Q: The target is the ribosomal processing cysteine protease Prp from Tissierellia bacterium.

Target sequence: MIKVVFEQEDDYILAFSSKGHAGLAAEGEDIVCAAVSALLFSVVNTLDHYRAMIDLRMSDKGYLRCEIKEGHRDKEIQAILQVAKVGIDSIVQEYSQYISVVVIDRRIMSC

Starting minibinder: MLSKKEEQNLIFIVARNVAEALKVISKEKDDKGEEEGAEKVIKFFDANEDKPTDPEVLDELLKLAKEFKKAFEKFGLSSIFFDEFEALIKKLKK

Computed backbone of the complex, before any changes:
Amino acid sequence: MIKVVFEQEDDYILAFSSKGHAGLAAEGEDIVCAAVSALLFSVVNTLDHYRAMIDLRMSDKGYLRCEIKEGHRDKEIQAILQVAKVGIDSIVQEYSQYISVVVIDRRIMSC
Amino acid sequence: MLSKKEEQNLIFIVARNVAEALKVISKEKDDKGEEEGAEKVIKFFDANEDKPTDPEVLDELLKLAKEFKKAFEKFGLSSIFFDEFEALIKKLKK
């Protein structure tokens, strides 16, 4: 199962991450993994184009994390991040056995 | 396992999302041609959301994947992940 996490503060997204293997069913999970990758990387490219101050981490095992280091509350940066959120939500709505999404509020995480 | 219809629907979701991202970039670059192209893609997917798998729709999907790759390259952005996207669409044409 693929797990996507959006991290936010006061309803502003500031990071997203994706992890998980093409897992228990080879054909279905391969295409879901590819779709998530295409969607998230198109958003990373858009953030980079807007010269957003991002920290991007990736690994061989299919891990991706993108964090906005400065200025995440800018309207245009948030609009770009919402493209990612809407896209992932759309996939989850029809493919929930292959992918899940969690929204974490950083202020709640200290509890 | 996904059916061909489920795989096509997944590619529609991704393509529509990529088009939204391209619209944002094109507007910032003041590139009206790319902005209008992205908007046409969005309208195409909204109109075809429930359509059966039609060979002409699959051909349009492949064309869109190639156009997305070219658009990202035109703006100097990484386009390598579109190779996987194109491969998925080619799988659907079989």
């Amino acid at each position: 199962m693929i797990k996507v996490v959006f991290e936010q503060e006061d309803d502003y997204i500031l990071a997203f991450s994706s992890k998980g293997h093409a897992g228990l069913a080879a054909e279905g999970e391969d295409i879901v993994c590819a779709a998530v990758s295409a969607l998230l990387f198109s958003v990373v490219n858009t953030l980079d184009h807007y010269r957003a101050m991002i920290d991007l981490r990736m690994s061989d095992k299919g891990y991706l994390r993108c964090e906005i280091k400065e200025g995440h509350r800018d309207k245009e940066i948030q609009a770009i991040l919402q493209v990612a959120k809407v896209g992932i939500d759309s996939i989850v709505q029809e493919y929930s056995q292959y992918i899940s999404v969690v929204v974490i509020d950083r202020r709640i995480m200290s509890c | 396992m996904l059916s061909k219809k489920e795989e096509q629907n997944l590619i529609f979701i991704v393509a529509r999302n990529v088009a939204e991202a391209l619209k944002v970039i094109s507007k910032e670059k003041d590139d009206k041609g790319e902005e209008e192209g992205a908007e046409k893609v969005i309208k195409f997917f909204d109109a075809n959301e429930d359509k059966p798998t039609d060979p002409e729709v699959l051909d349009e999907l492949l064309k869109l994947a190639k156009e997305f790759k070219k658009a990202f390259e035109k703006f100097g952005l990484s386009s390598i992940f579109f190779d996987e996207f194109e491969a998925l669409i080619k799988k659907l044409k079989k």

A: All structures and binding effects here are computed rather than measured.

Q: What's the verdict on N9D with F72N?

A: Unfavourable, with weaker predicted binding. In the parent, the starting design, binder Asn9 hydrogen-bonds to target Glu94 and Tyr95, and binder Phe72 rests against target Ser42 and Asn45. The variant cannot be placed reliably, but Asp9 would put like charge near Glu94, and Asn72 gives up an aromatic surface. Either could hurt.

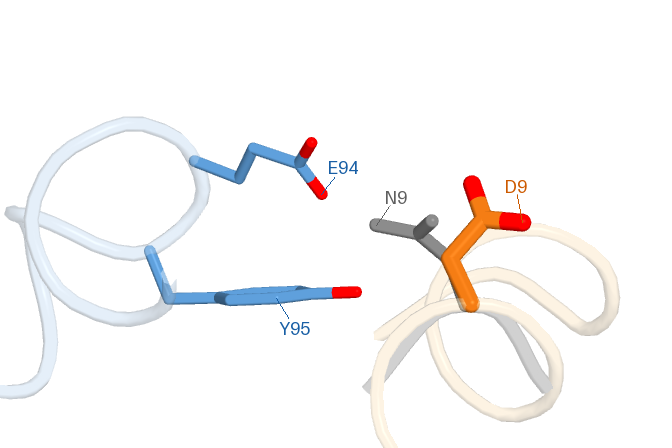
N9D beside target Glu94 and Tyr95, with the old side chain gray, the new one orange and target residues blue. Each close-up shows one of several predicted models, with close polar atoms joined by dashes; the text goes by what most predictions agree on, which may be fewer bonds.

Q: Would V18A with V24I make the binder better?

A: Probably not; it looks worse. On the binder's first helix, Val18 grazes target Ser42, while Val24 sits against target Thr46, Tyr50 and Ile80. Alanine removes bulk and isoleucine adds it, but the variant's position is too uncertain to show which matters.

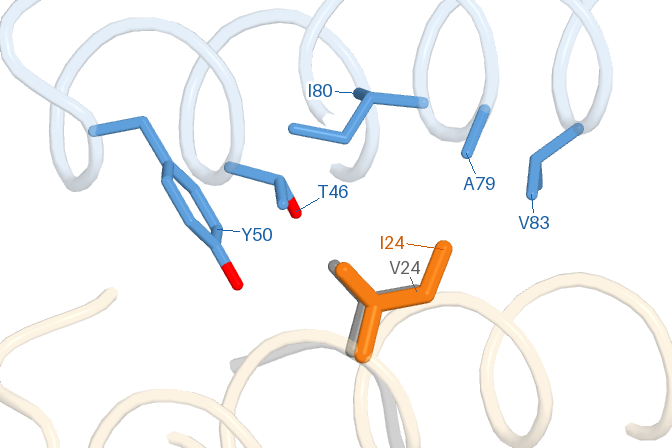
V24I with target Thr46, Tyr50, Ile80 and Val83.

Q: Is binding preserved, improved or reduced following L2N with E7Y?

A: Reduced, in the prediction. Binder Leu2, in the opening loop, lies against target Gly28, Tyr95 and Tyr98, and binder Glu7 meets target Ile31. No dependable arrangement emerges for the variant. Polar asparagine may cover the tyrosine rings less well than leucine, or Tyr7 may be too bulky.

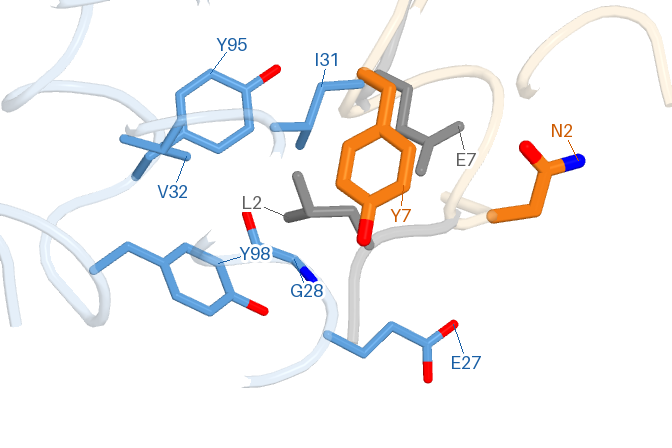
L2N and E7Y near target Gly28, Ile31, Tyr95 and Tyr98.

Q: Would E7D with E84Q strengthen how the binder grips the target?

A: No, the predicted grip weakens. Binder Glu7 leans on target Ile31, which the shorter aspartate might not reach, and aspartate also suits helices less well. Binder Glu84, on the fourth helix, has no consistent partner. The variant's placement is uncertain, so the cause stays open.

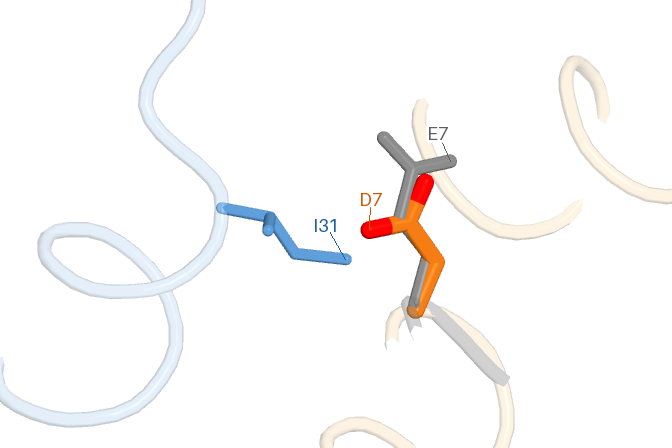
E7D beside target Ile31.

Q: Might the variant with E6I, I25V and F81Q be expected to bind more poorly?

A: Yes, poorer binding is expected. Binder Glu6 bonds through its backbone to target Tyr95. Binder Ile25 contacts target Thr46 and His49, and binder Phe81 covers target Ala38, Phe41 and Ser42. The new contacts are unresolved, though shrinking one hydrophobic side chain and making another polar plausibly loosens the packing.

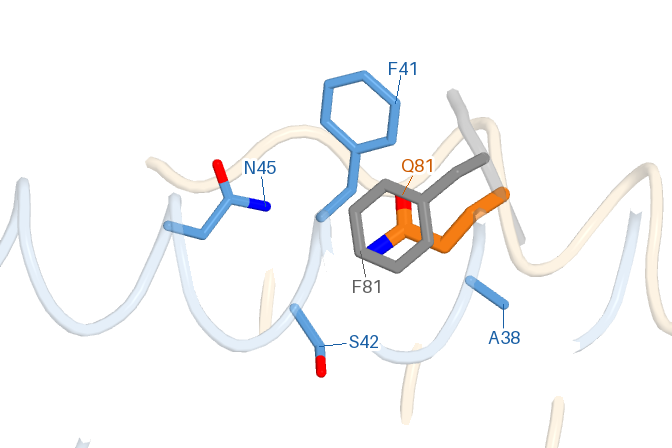
F81Q laid onto the parent's pose, with target Ala38, Phe41, Ser42 and Asn45.

Q: Does V24L with L88H strengthen or weaken the complex?

A: It is predicted to strengthen it. Binder Leu24 keeps valine's packing with target Tyr50 and Ile80, lets go of Thr46 and adds a backbone hydrogen bond to Tyr50. On the fourth helix, binder His88 retains target Ile31 but leaves Ala34. Binder Leu2 also reaches Ile31, while binder Met1 loses its backbone bond to target Tyr98. Leucine, unbranched near the backbone, may sit better here than valine or isoleucine, although the credit cannot be divided. This variant becomes the parent.

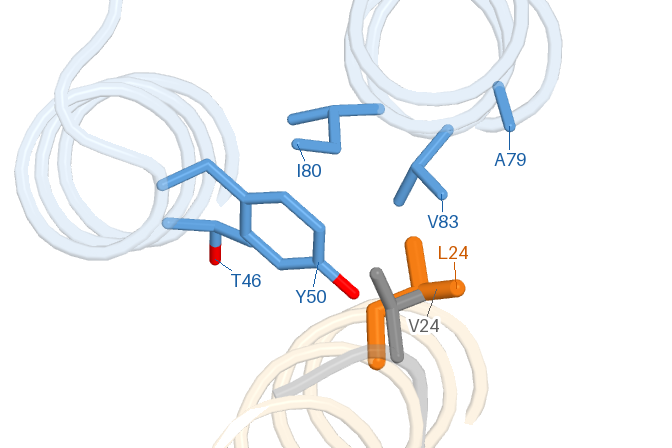
V24L among target Thr46, Tyr50 and Ile80.

Q: What's the verdict on I13L with L77F?

A: Strongly unfavourable, with much weaker predicted binding. Binder Ile13 rests on target Ser90, and binder Leu77, in the loop before the fourth helix, lies against target Asn45 and His49. The variant finds no convincing fit. Both substitutions stay hydrophobic, so shape or crowding may be responsible.

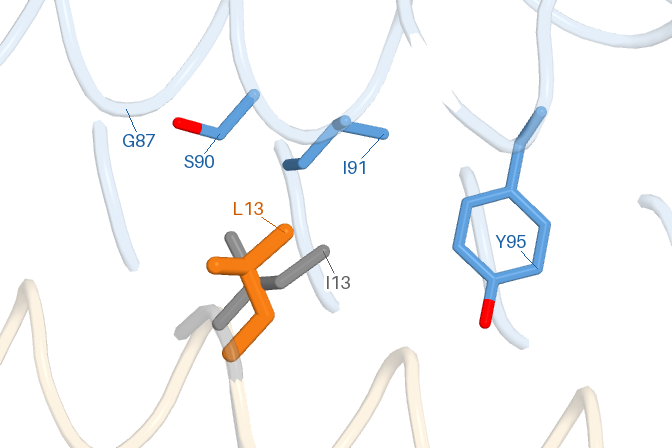
I13L near target Gly87, Ser90, Ile91 and Tyr95.

Q: Would I25S with F81Y make the binder better?

A: Probably not; it looks worse. In the parent, binder Ile25 meets target Thr46 and His49, and binder Phe81 meets target Ala38 and Phe41. How the variant sits is unclear. Serine strips away most of a nonpolar side chain, and tyrosine brings a hydroxyl that could be costly to bury.

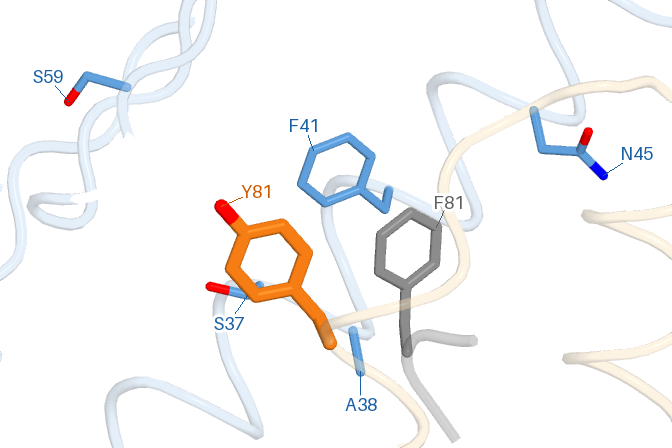
F81Y near target Ala38, Phe41 and Asn45.

Q: Is binding preserved, improved or reduced following A21Y with L24F?

A: Preserved, according to the prediction. Binder Ala21 only skims the target, whereas Tyr21 packs among target Ser42, Val43, Thr46, Ile80, Val83 and Ala84 and hydrogen-bonds to the Ala84 backbone. Binder Phe24 keeps leucine's contacts and adds target Ala79. Binder Asn17 gains a bond to the target Val83 backbone, while binder Phe72 leaves target Asn45. There seems to be room for rings, but the extra contact brings no clear benefit, and the parent stays.

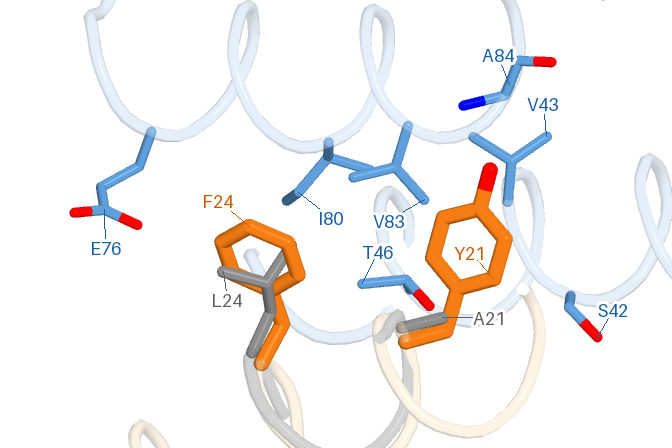
A21Y and L24F among target Ser42, Val43, Thr46, Ile80, Val83 and Ala84.

Q: Would E6W, N17M and V18S together strengthen the binder's grip?

A: No, the computed grip is far weaker. Along the first helix, binder Glu6 makes its backbone bond to target Tyr95, binder Asn17 contacts target Leu39, and binder Val18 brushes target Ala38 and Ser42. Two larger hydrophobic residues and a helix-weakening serine could each disturb this face, but no trustworthy arrangement is available to tell.

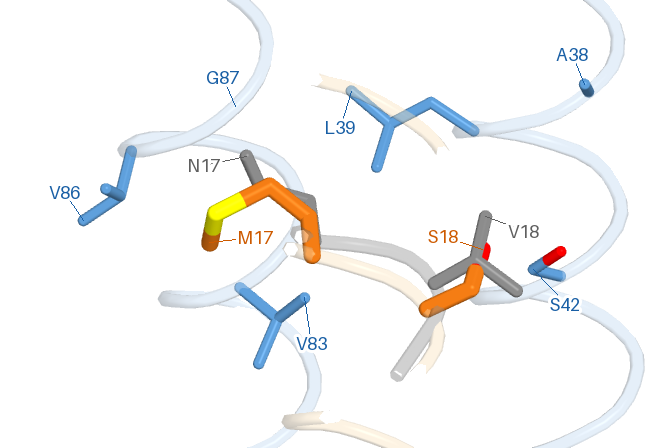
N17M and V18S near target Ala38, Leu39 and Ser42.

Q: Might the variant with E28K, K29L and L77S be expected to bind more poorly?

A: No; it should bind much better. All three positions start out touching target His49. Binder Lys28 gives up glutamate's hydrogen bond and packing there but stays against target Tyr50, and binder Leu29 hardly reaches His49. Binder Ser77 keeps its contact with target Asn45 and hydrogen-bonds to His49, as the backbone of binder Phe75 now does too. Binder Leu2 slips off target Ile31. A small hydroxyl side chain may let the loop settle against the histidine, though no substitution is isolated. All three pass into the new parent.

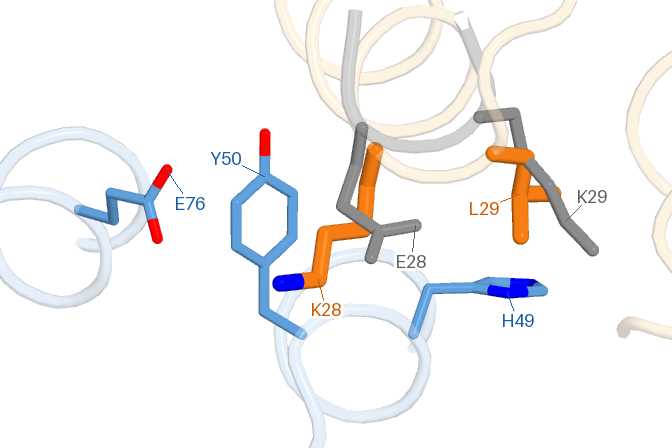
E28K and K29L beside target His49 and Tyr50.

Q: Does N9K with S77D strengthen or weaken the complex?

A: It is predicted to weaken it greatly. Binder Lys9 forms a salt bridge with target Glu94, replacing asparagine's hydrogen bonds to Glu94 and Tyr95. Binder Asp77 loses serine's hold on target Asn45 and His49, and the backbone bonds from binder Phe75 and Ser78 disappear too. New contacts from binder Leu2 and Asn17 do not compensate. The loop's lost bonds may well outweigh an exposed salt bridge. The parent stays.

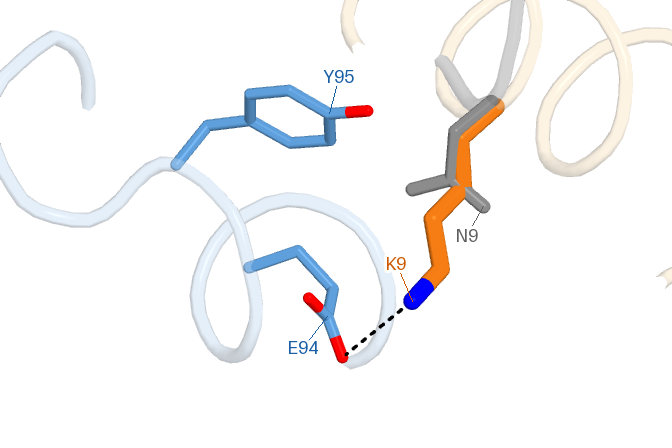
N9K beside target Glu94 and Tyr95.

Q: What's the verdict on N17I with K28Y?

A: Very unfavourable, with far weaker binding predicted. Binder Asn17 lies against target Gly87, and binder Lys28 against target Tyr50. The variant has no well-defined position. Glycine lets a partner helix come close, so branched isoleucine may fit awkwardly, and Tyr28 may lack the flexibility that lysine offers.

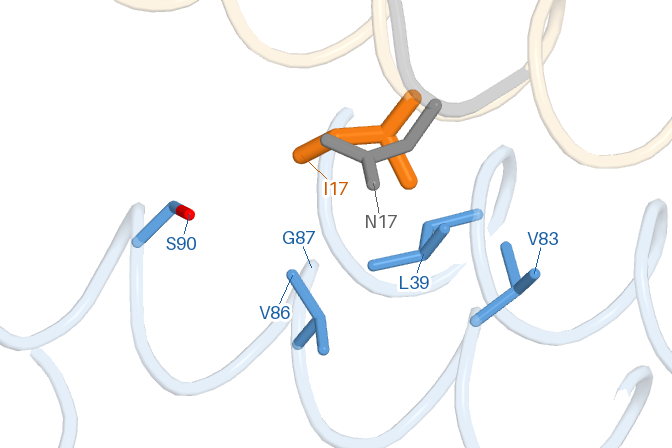
N17I near target Leu39, Val86, Gly87 and Ser90.

Q: Would N17Y with F85R make the binder better?

A: Probably not; it looks worse. Binder Tyr17 extends from target Gly87 to Val86 and Ser90, hydrogen-bonding to the serine. On the fourth helix, however, binder Arg85 abandons phenylalanine's packing with target Ile31 and Ala35, a nonpolar patch ill suited to a charge. Binder Leu2 regains Ile31, but binder Ser77 and Ser78 lose their hydrogen bonds. Those losses may exceed whatever tyrosine adds.

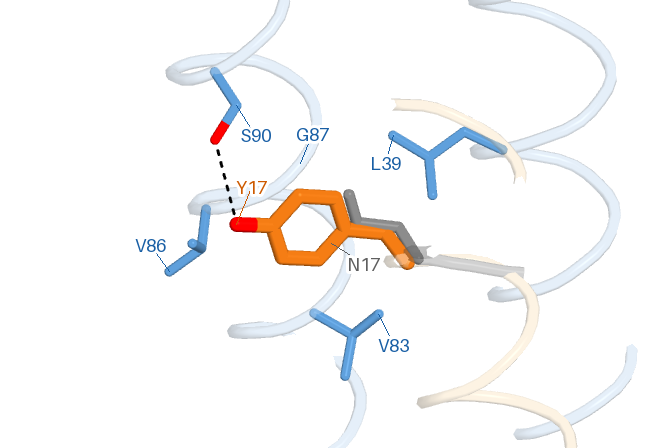
N17Y with target Val86, Gly87 and Ser90.

Q: Is binding preserved, improved or reduced following E6Q with F75A?

A: Improved, in the prediction. Binder Gln6 keeps the backbone bond to target Tyr95, and binder Ala75, on the third helix, keeps the one to target His49. The gains lie elsewhere: binder Val14 reaches target Ile91, and binder Phe81 adds target Ser42 and Asn45. Removing a charge near target Glu94, or a bulky ring, might let the helices seat more closely, but the substituted residues' own contacts don't explain it. This variant is now the parent.

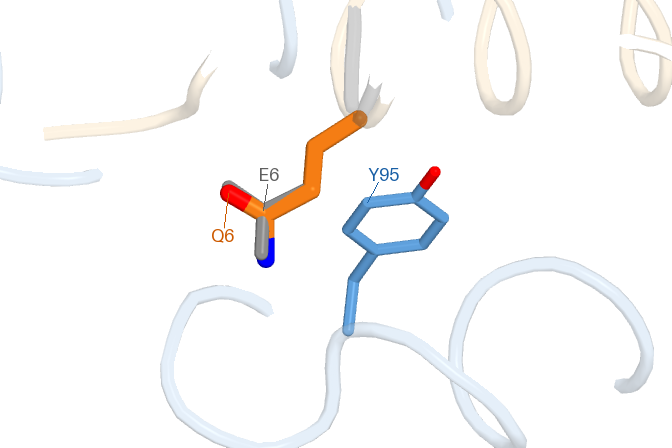
E6Q beside target Tyr95.

Q: Would M1S with F82H strengthen how the binder grips the target?

A: No, the modelled grip weakens sharply. Binder residue 1 is marginal either way, just brushing target Tyr98. Binder Phe82 packs against target Ala38, while the more polar His82 only grazes it and Ser42. Neighbouring Phe81 shifts from Ala38 and Ser42 to target Ser37, and binder Val14 loses target Ile91. This suggests that the adjacent phenylalanines support each other, though M1S may contribute.

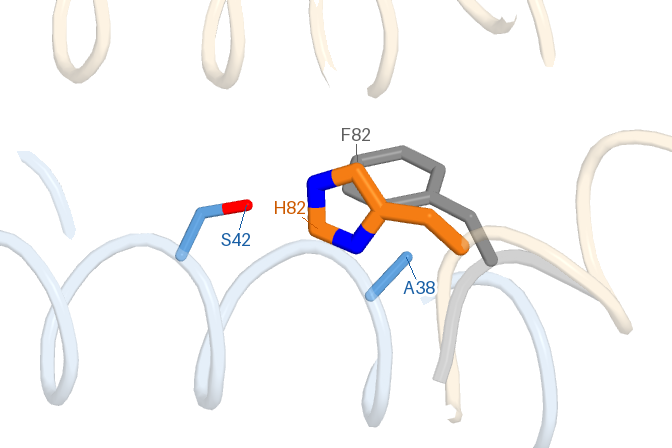
F82H near target Ala38 and Ser42.

Q: Might the variant with I25A and L29K be expected to bind more poorly?

A: Yes, much poorer binding is expected. Binder Ile25 spans target Asn45, Thr46 and His49, and alanine no longer reaches Asn45. Binder Lys29 restores packing with His49, which leucine scarcely touches. Binder Val14, Leu24 and Phe81 lose target Ile91, Tyr50 and Asn45 respectively. A gap left by alanine could plausibly unsettle the wider interface.

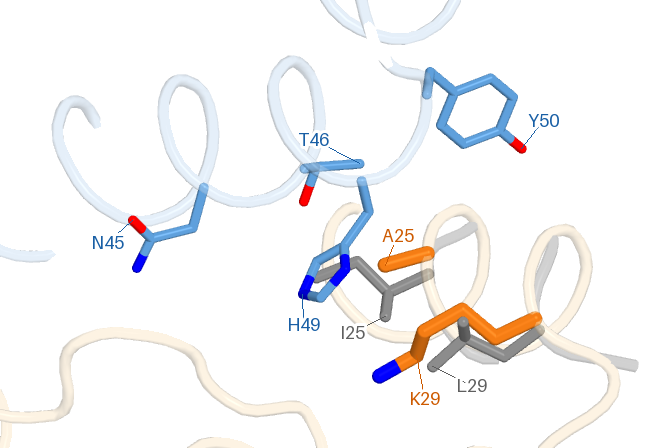
I25A and L29K near target Asn45, Thr46, His49 and Tyr50.

Q: Does M1S with I25A strengthen or weaken the complex?

A: It weakens the predicted complex severely. Binder Ser1, like methionine, merely skims target Tyr98. Binder Ala25 keeps target Thr46 but loses Asn45 and His49. Binder Phe81 picks up target Ser37, but Val14 and Leu24 again lose packing, and binder Ala75 loses its bond to His49. Every variant that shrinks Ile25 fares worse, which points to its bulk mattering, although it never changes alone.

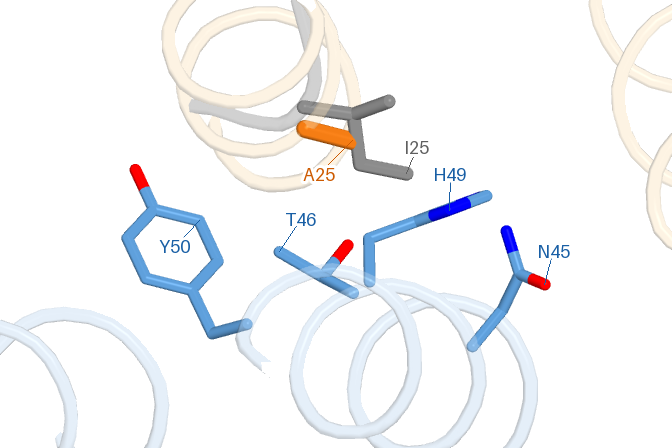
I25A with target Asn45, Thr46, His49 and Tyr50.

Q: Which design comes out best overall?

A: The current parent, carrying E6Q, V24L, E28K, K29L, F75A, L77S and L88H. It is predicted to bind far better than the starting design, with a confidently modelled interface.

Final sequence: MLSKKQEQNLIFIVARNVAEALKLISKKLDDKGEEEGAEKVIKFFDANEDKPTDPEVLDELLKLAKEFKKAFEKAGSSSIFFDEFEAHIKKLKK

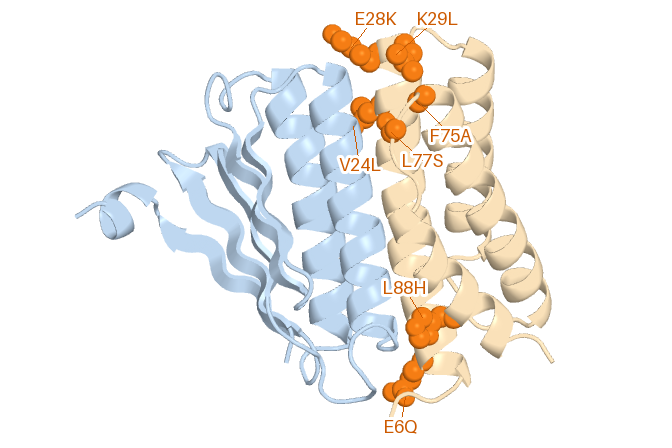
The whole final complex, target pale blue and binder pale orange, with side chains that differ from the start as orange spheres.

Q: What does this target want from a binder?

A: The predictions favor nonpolar packing along its helices, with hydrogen bonds at both ends. Substitutions come in groups, so each preference is an inference.

On the binder's first helix, Leu10 and Val14 cover the patch around target Ala35 and Ile91, Leu24 meets target Thr46, Tyr50 and Ile80, and Ile25 spans target Asn45, Thr46 and His49. Binder Phe72, Phe81, Phe82 and Phe85 supply aromatic surface along the target helix from Ala35 to Asn45.

At one end, the predictions favor neutral binder Asn9 and Gln6 near target Glu94 and Tyr95. At the other, they favor small, uncharged binder Ser77, which bonds to target His49 while the backbones of binder Ala75 and Ser78 bond to His49 and Asn45.

They disfavor shrinking binder Ile25, making those phenylalanines more polar, placing a charge at binder position 9, putting a ring or an acid at 77, and enlarging Asn17 opposite target Gly87. Aromatics at binder positions 21 and 24 appear tolerated together, but added contact alone does not improve predicted binding.